# Side-chain requirements for a minibinder against a Lactobacillaceae protein

A surface that mixes aromatic rings, small polar residues and charges asks a binder to cover hydrophobic groups without stranding the polar ones beside them. The site studied here, on the twin-arginine translocation pathway signal protein from Lactobacillaceae, posed this problem for an 83-residue helical minibinder.

Target sequence: MADEQNALVLYFSWSGNTKRAAQQVQRLSGADIEEIQPVVPYSSDYQAAGKRAEGEKDQAIHPEIRPLTSDLTAYDVIYVGFPTWWYQPPMIIHSLFEQNDFKGKRIIPFVTSASSSVTDSVPVLQQLATAAGAELEQGFTANKPRIIEKYFK

Starting binder: MSTEEEDSERIRALGAIYRSLFRAFRELDALDDEGSDVEAALKALRRAELRAFRERDRLGSRSPKNKELFFNAVVAVGFEKDE

Backbone model:
Amino acid sequence: MADEQNALVLYFSWSGNTKRAAQQVQRLSGADIEEIQPVVPYSSDYQAAGKRAEGEKDQAIHPEIRPLTSDLTAYDVIYVGFPTWWYQPPMIIHSLFEQNDFKGKRIIPFVTSASSSVTDSVPVLQQLATAAGAELEQGFTANKPRIIEKYFK
Amino acid sequence: MSTEEEDSERIRALGAIYRSLFRAFRELDALDDEGSDVEAALKALRRAELRAFRERDRLGSRSPKNKELFFNAVVAVGFEKDE
Repeated sequence: MADEQNALVLYFSWSGNTKRAAQQVQRLSGADIEEIQPVVPYSSDYQAAGKRAEGEKDQAIHPEIRPLTSDLTAYDVIYVGFPTWWYQPPMIIHSLFEQNDFKGKRIIPFVTSASSSVTDSVPVLQQLATAAGAELEQGFTANKPRIIEKYFK
Repeated sequence: MSTEEEDSERIRALGAIYRSLFRAFRELDALDDEGSDVEAALKALRRAELRAFRERDRLGSRSPKNKELFFNAVVAVGFEKDE
């Protein structure tokens, strides 16, 4: 459980699963919350979104995100939430770290997935955190409300 | 059988195996059972699912034809939403 430091939840959600998880994390942690918004939204059509996501992964395309409204200098702990796409973070998460300054922040990832776990995303997240001068902390697989509650107990 | 035909057959077979493993995982997970045997079974299914995906990804990278076949067989379950 994060200390009584100032915390922010940043999340990307496509189908709403991650949004529901992020709202519960916010309630339990007392953090502020902001949705990460791609400049070009993903299609609501499953096959179209999946094809774009695969192309971004294969070609190392980092889609641009809209500027955050939150002032990151106000926070010590950042919860970063996203769905697990193709067994790793969506490529937009690279853009999050590249377009913003996370130096000195504690990063706590939470992921949603059909079957995978936060462990699948750790190699990429560790690379991003290290490059940003941030500390990656142990995250959790936020697929069920009771798992989220367990993390904060 | 040519290498191309062998790749296509393996990709289709691994796709079917992947879908079966994914379905089994979802059904077992839906029991919401915290027992140690159930948790071990879920871990084993997840591990098998990932290995099948990795092998299909490896075959997919061998040619544009394999990559297209891989995408068509996997997109239904390799993305966050399953339905």

All structures and outcomes reflect a prediction model's reading of the interface, and none was measured. Each mutant was compared with the parent sequence, meaning the best design up to that point, which changed only where stated. Residues belong to the binder unless assigned to the target.

## The serine loop and its flank

The mutant combining p.Arg26Leu and p.Arg46Val was predicted to bind worse. Arg26 in helix 1 had hydrogen-bonded to the backbone of target Ala114, while Arg46 in helix 2 lay against target Ser115 and Ser116. Neither new side chain can donate a hydrogen bond, but the mutant could not be placed reliably, leaving the cause unresolved.

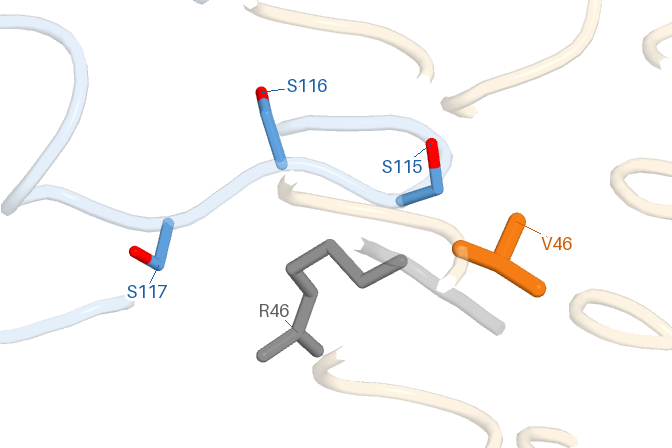
Substitution p.Arg46Val, overlaid on the parent pose near target Ser115, Ser116 and Ser117, with the old side chain gray, the new orange and target residues blue. Only one of the repeated predictions is pictured each time, with dashes for its possible hydrogen bonds; the text counts only contacts that most of the models share.

Pairing p.Phe22Val with p.Arg46Asp left predicted binding about the same. In helix 1, valine kept the contact with target Ser115 but lost target Ala114. Asp46 hydrogen-bonded to target Ser117 while approaching the like charge of target Asp120, and Glu34 gained a salt bridge to target Lys150. Gains and losses may have cancelled.

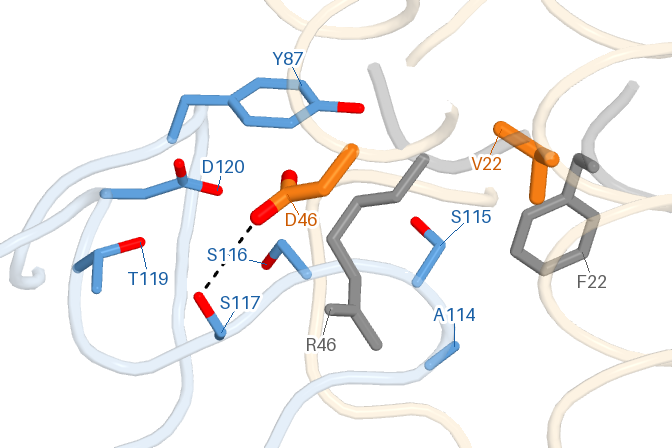
Substitutions p.Arg46Asp and p.Phe22Val beside target Ala114 to Ser117 and Asp120.

With p.Glu34Gln and p.Ala76Gln, the modelled interface deteriorated. Loop residue Glu34 had formed a salt bridge with target Arg146, and the backbone of Ala76 in helix 3 had hydrogen-bonded to target Tyr46. Lost charge or added bulk could have been responsible, but no dependable pose emerged.

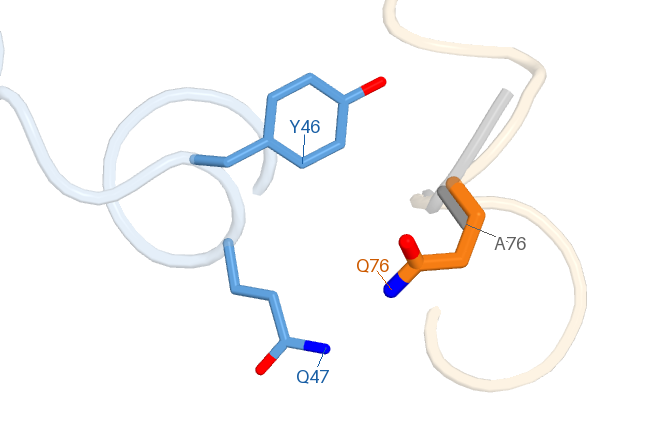
Substitution p.Ala76Gln near target Tyr46 and Gln47.

## The aromatic patch and the binder's tail

Together, p.Ala76Trp and p.Phe79Asn made little difference to predicted binding. Phe79, in the C-terminal tail, had nestled among target Trp14, Tyr46, Ala49, Gly50, Ala53 and Trp85, whereas Asn79 only grazed target Ser15 and Asn17. Trp76 took over most of the vacated surface, suggesting that one aromatic residue stood in for another.

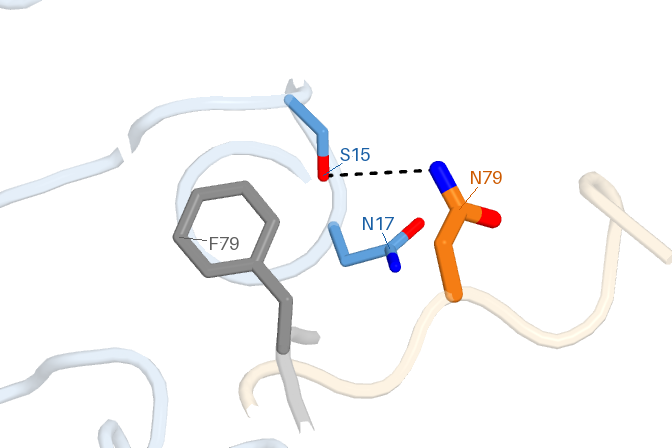
Substitution p.Phe79Asn near target Ser15 and Asn17, with the old binder overlaid on the new pose.

The terminal substitution p.Glu83Gln left the modelled interface about as good as before. Glu83 had no consistent partner, while Gln83 hydrogen-bonded through its backbone to target Asn17, a contact apparently worth little here.

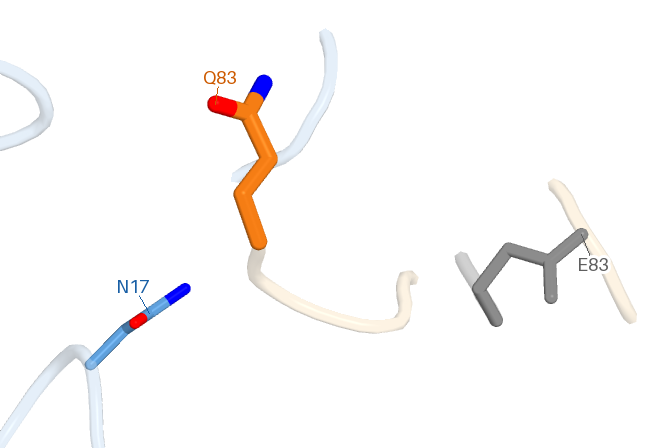
Substitution p.Glu83Gln near target Asn17, with the old binder overlaid on the new pose.

The mutant carrying p.Val74Met and p.Val75Met was predicted to bind far better and became the parent sequence. In helix 3, Met74 rested on target Trp86 as valine had. Met75 kept the backbone hydrogen bond to target Tyr46 and added packing against target Tyr46, Gln47 and Gly50. Lys67 gained a salt bridge to target Glu54, although Ala76 and Gly78 lost backbone hydrogen bonds. Methionine's longer reach and greater helix propensity probably helped, but neither substitution was tested alone.

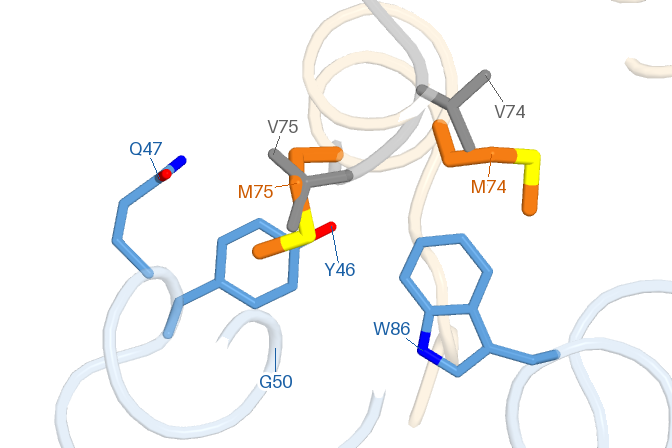
Substitutions p.Val75Met and p.Val74Met with target Tyr46, Gln47, Gly50 and Trp86.

After p.Phe53Gly, the modelled interface deteriorated sharply. Phe53 in helix 2 had leaned on target Trp86 and Tyr87, and without it the binder found no convincing placement. Glycine presumably left those rings uncovered and may also have loosened the helix.

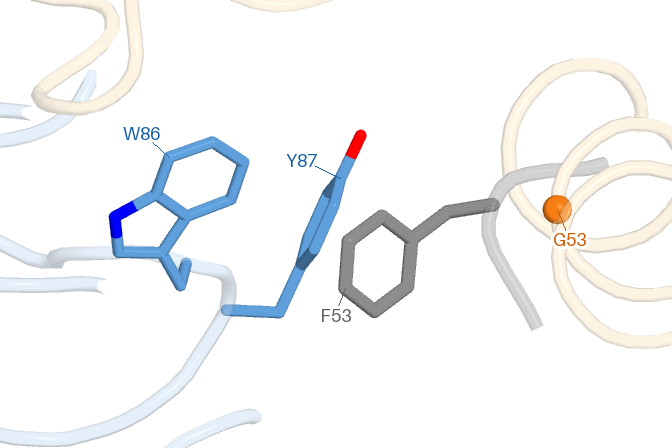
Substitution p.Phe53Gly facing target Trp86 and Tyr87.

Predicted binding was far worse with p.Phe79Leu. Phenylalanine had spanned target Tyr46, Ala49, Gly50, Ala53, Trp85 and Trp86, of which leucine retained only the tyrosine. Hydrophobicity alone seemed insufficient, and unlike the asparagine mutant, this one had no Trp76 to compensate.

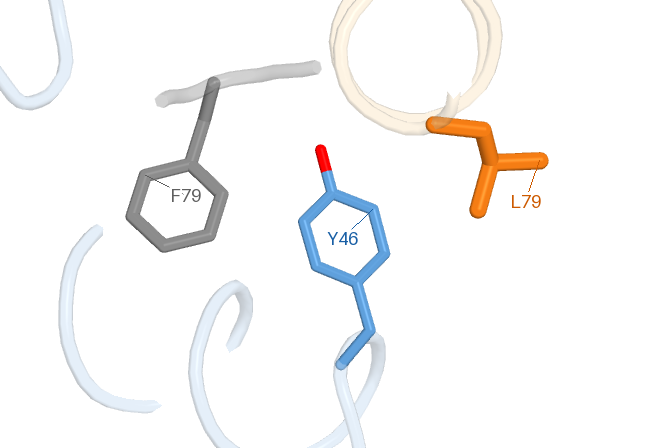
Substitution p.Phe79Leu near target Tyr46, with the old binder overlaid on the new pose.

When p.Leu69Ile accompanied p.Glu83Gln, the modelled interface improved, and both entered the parent sequence. Position 69 in helix 3 made no lasting target contact before or after. Gln83 turned a glancing contact with target Asn17 into a backbone hydrogen bond, and Lys67 no longer sat near the like charge of target Lys57. Since p.Glu83Gln alone had been neutral in the earlier background, the contacts did not fully explain the gain.

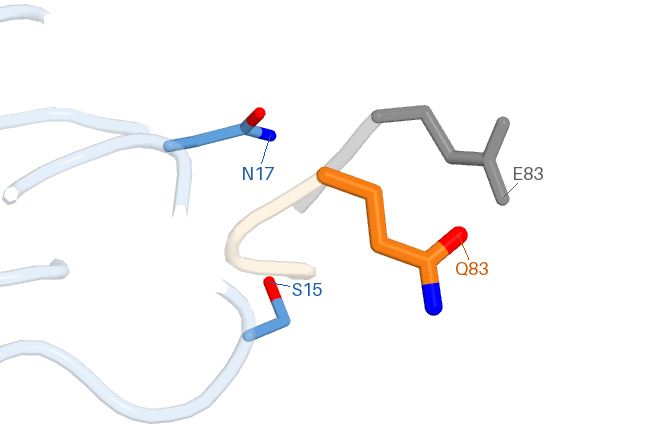
Substitution p.Glu83Gln beside target Ser15 and Asn17.

## The basic flank and the polar rim

The p.Glu34Tyr mutant was predicted to bind far worse. Tyrosine still lay against target Arg146 and hydrogen-bonded to target Lys144, but the salt bridge was gone, as was the packing of Tyr18 against target Tyr87. This basic surface appeared to favor a negative charge, consistent with the earlier mutant containing Gln34.

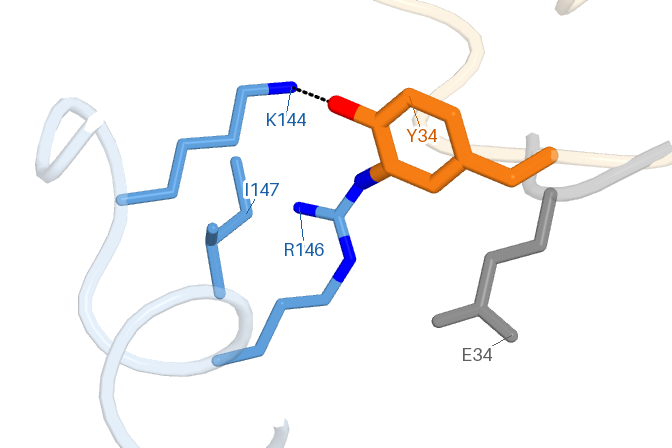
Substitution p.Glu34Tyr with target Lys144, Arg146 and Ile147.

Combining p.Arg46Leu with p.Glu80Asp caused a large deterioration in the modelled interface. Leu46 touched target Ser115 and Ser116 but lacked arginine's hydrogen bond to the backbone of target Ser115. In the tail, Asp80 contacted target Trp14 as well as target Trp85, perhaps a costly setting for a carboxylate. Either change could have contributed.

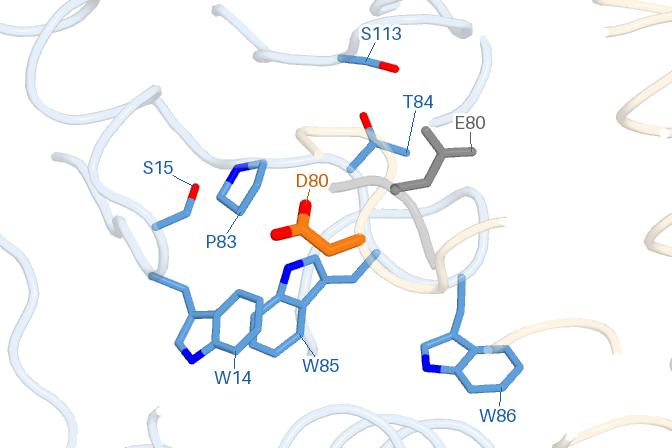
Substitution p.Glu80Asp among target Trp14, Ser15, Trp85 and Trp86.

Predicted binding held roughly steady with p.Asp82Ser. Asp82 in the tail had hydrogen-bonded to target Thr112 and, through its backbone, to target Asn17. Serine merely brushed target Asn17 and Ala114, so those bonds may have offered little beyond what water supplies.

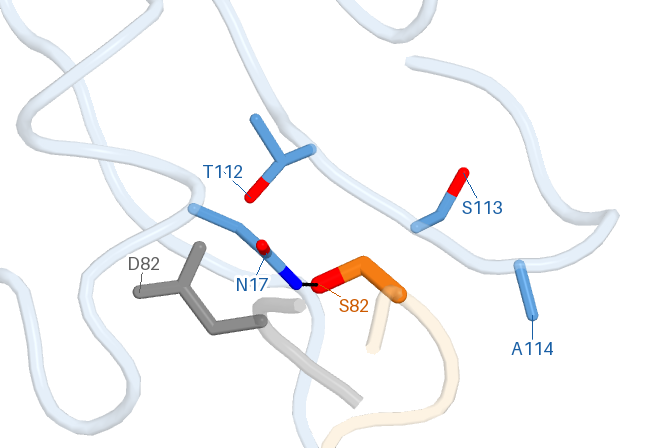
Substitution p.Asp82Ser near target Asn17, Thr112 and Ala114, with the old binder overlaid on the new pose.

## The helical face and the tryptophan cluster

A mutant bearing p.Leu50Ser and p.Phe53Met was predicted to bind much worse. In helix 2, Leu50 had covered target Tyr87, and Phe53 both that ring and target Trp86. No reliable complex was obtained. As with Gly53, weaker aromatic coverage was a plausible cause, though the two substitutions could not be separated.

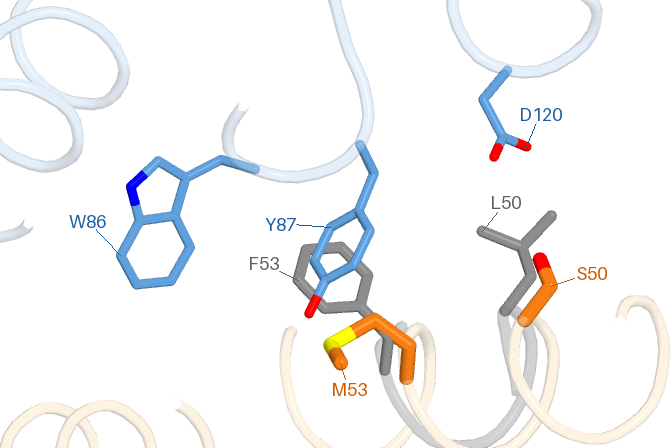
Substitutions p.Phe53Met and p.Leu50Ser near target Trp86, Tyr87 and Asp120.

On its own, p.Arg46Thr made predicted binding worse. Arginine had hydrogen-bonded to the backbone of target Ser115 and extended to target Ser117, whereas threonine scarcely reached the former. Losing polar contact with this loop probably mattered, since the tolerated Asp46 mutant had formed an alternative hydrogen bond there.

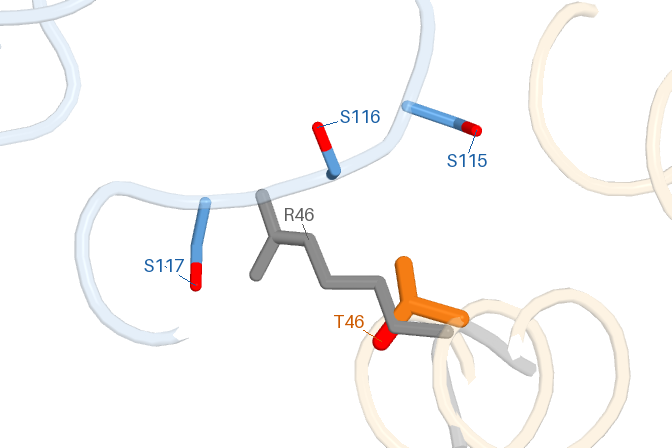
Substitution p.Arg46Thr beside target Ser115, Ser116 and Ser117.

With p.Asp29Ser and p.Phe70Leu, the modelled interface deteriorated greatly. Asp29 in helix 1 had held target Lys144 through a salt bridge and a backbone hydrogen bond, while Phe70 in helix 3 only skimmed target Trp86. Charge loss seemed the likelier cause, but the substitutions were paired and the mutant's position was uncertain.

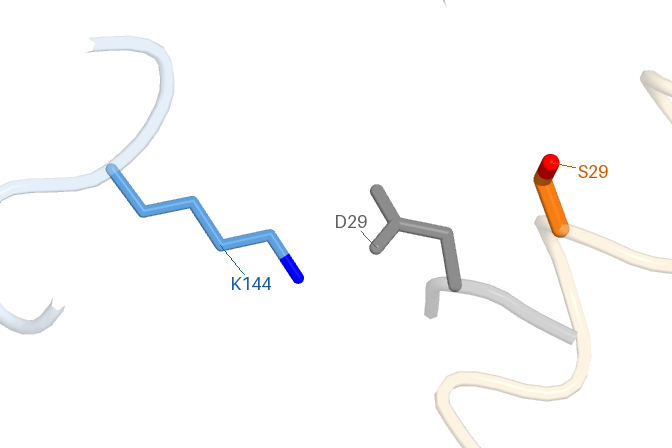
Substitution p.Asp29Ser facing target Lys144.

The p.Glu80Met mutant was predicted to bind better and was retained. Glu80 had rested only on target Trp85, while methionine also reached target Tyr46 and Gly50, taking over that packing from Phe79. Lys81 gained contact with target Tyr46, and Arg26 and Gln83 gained hydrogen bonds to the target backbone. A flexible, uncharged side chain probably suited these rings better than a carboxylate.

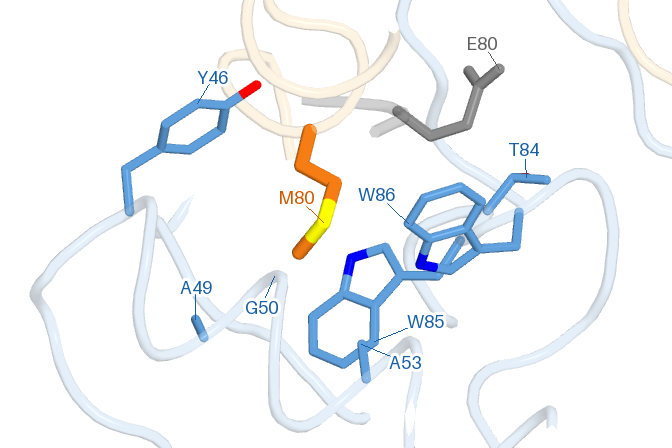
Substitution p.Glu80Met among target Tyr46, Gly50, Trp85 and Trp86.

## What the target asks of a binder

The best design carried p.Leu69Ile, p.Val74Met, p.Val75Met, p.Glu80Met and p.Glu83Gln. Its interface was confidently modelled, and it was predicted to bind far better than the starting binder.

Final binder: MSTEEEDSERIRALGAIYRSLFRAFRELDALDDEGSDVEAALKALRRAELRAFRERDRLGSRSPKNKEIFFNAMMAVGFMKDQ

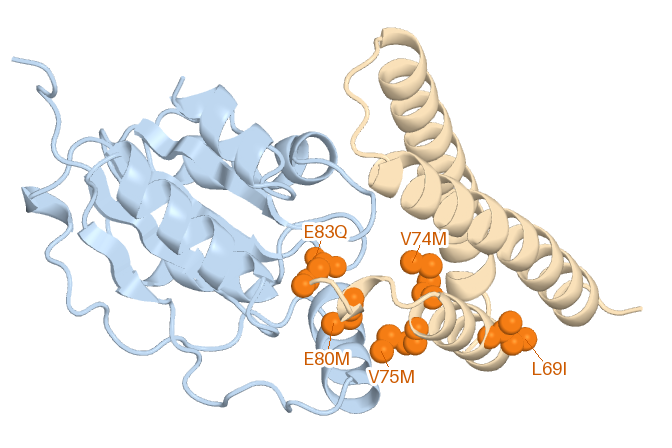
The whole final complex, with the target pale blue, the binder pale orange and side chains that differ from the start as orange spheres.

The predictions favored broad hydrophobic coverage of target Tyr46, Trp85, Trp86 and Tyr87, supplied by aromatic rings at binder positions 53 and 79, leucine at 50, the methionine pair at 74 and 75, and methionine at 80. Around this core, they favored Arg46 against the serine loop and acidic side chains at 34, and probably 29, opposite target Arg146 and Lys144. Ile69 and Gln83 were supported only as a pair, and position 82 tolerated serine. The predictions argued against neutralizing the acids facing the basic flank, leaving position 46 without a polar contact, and removing a core ring without another to take its place.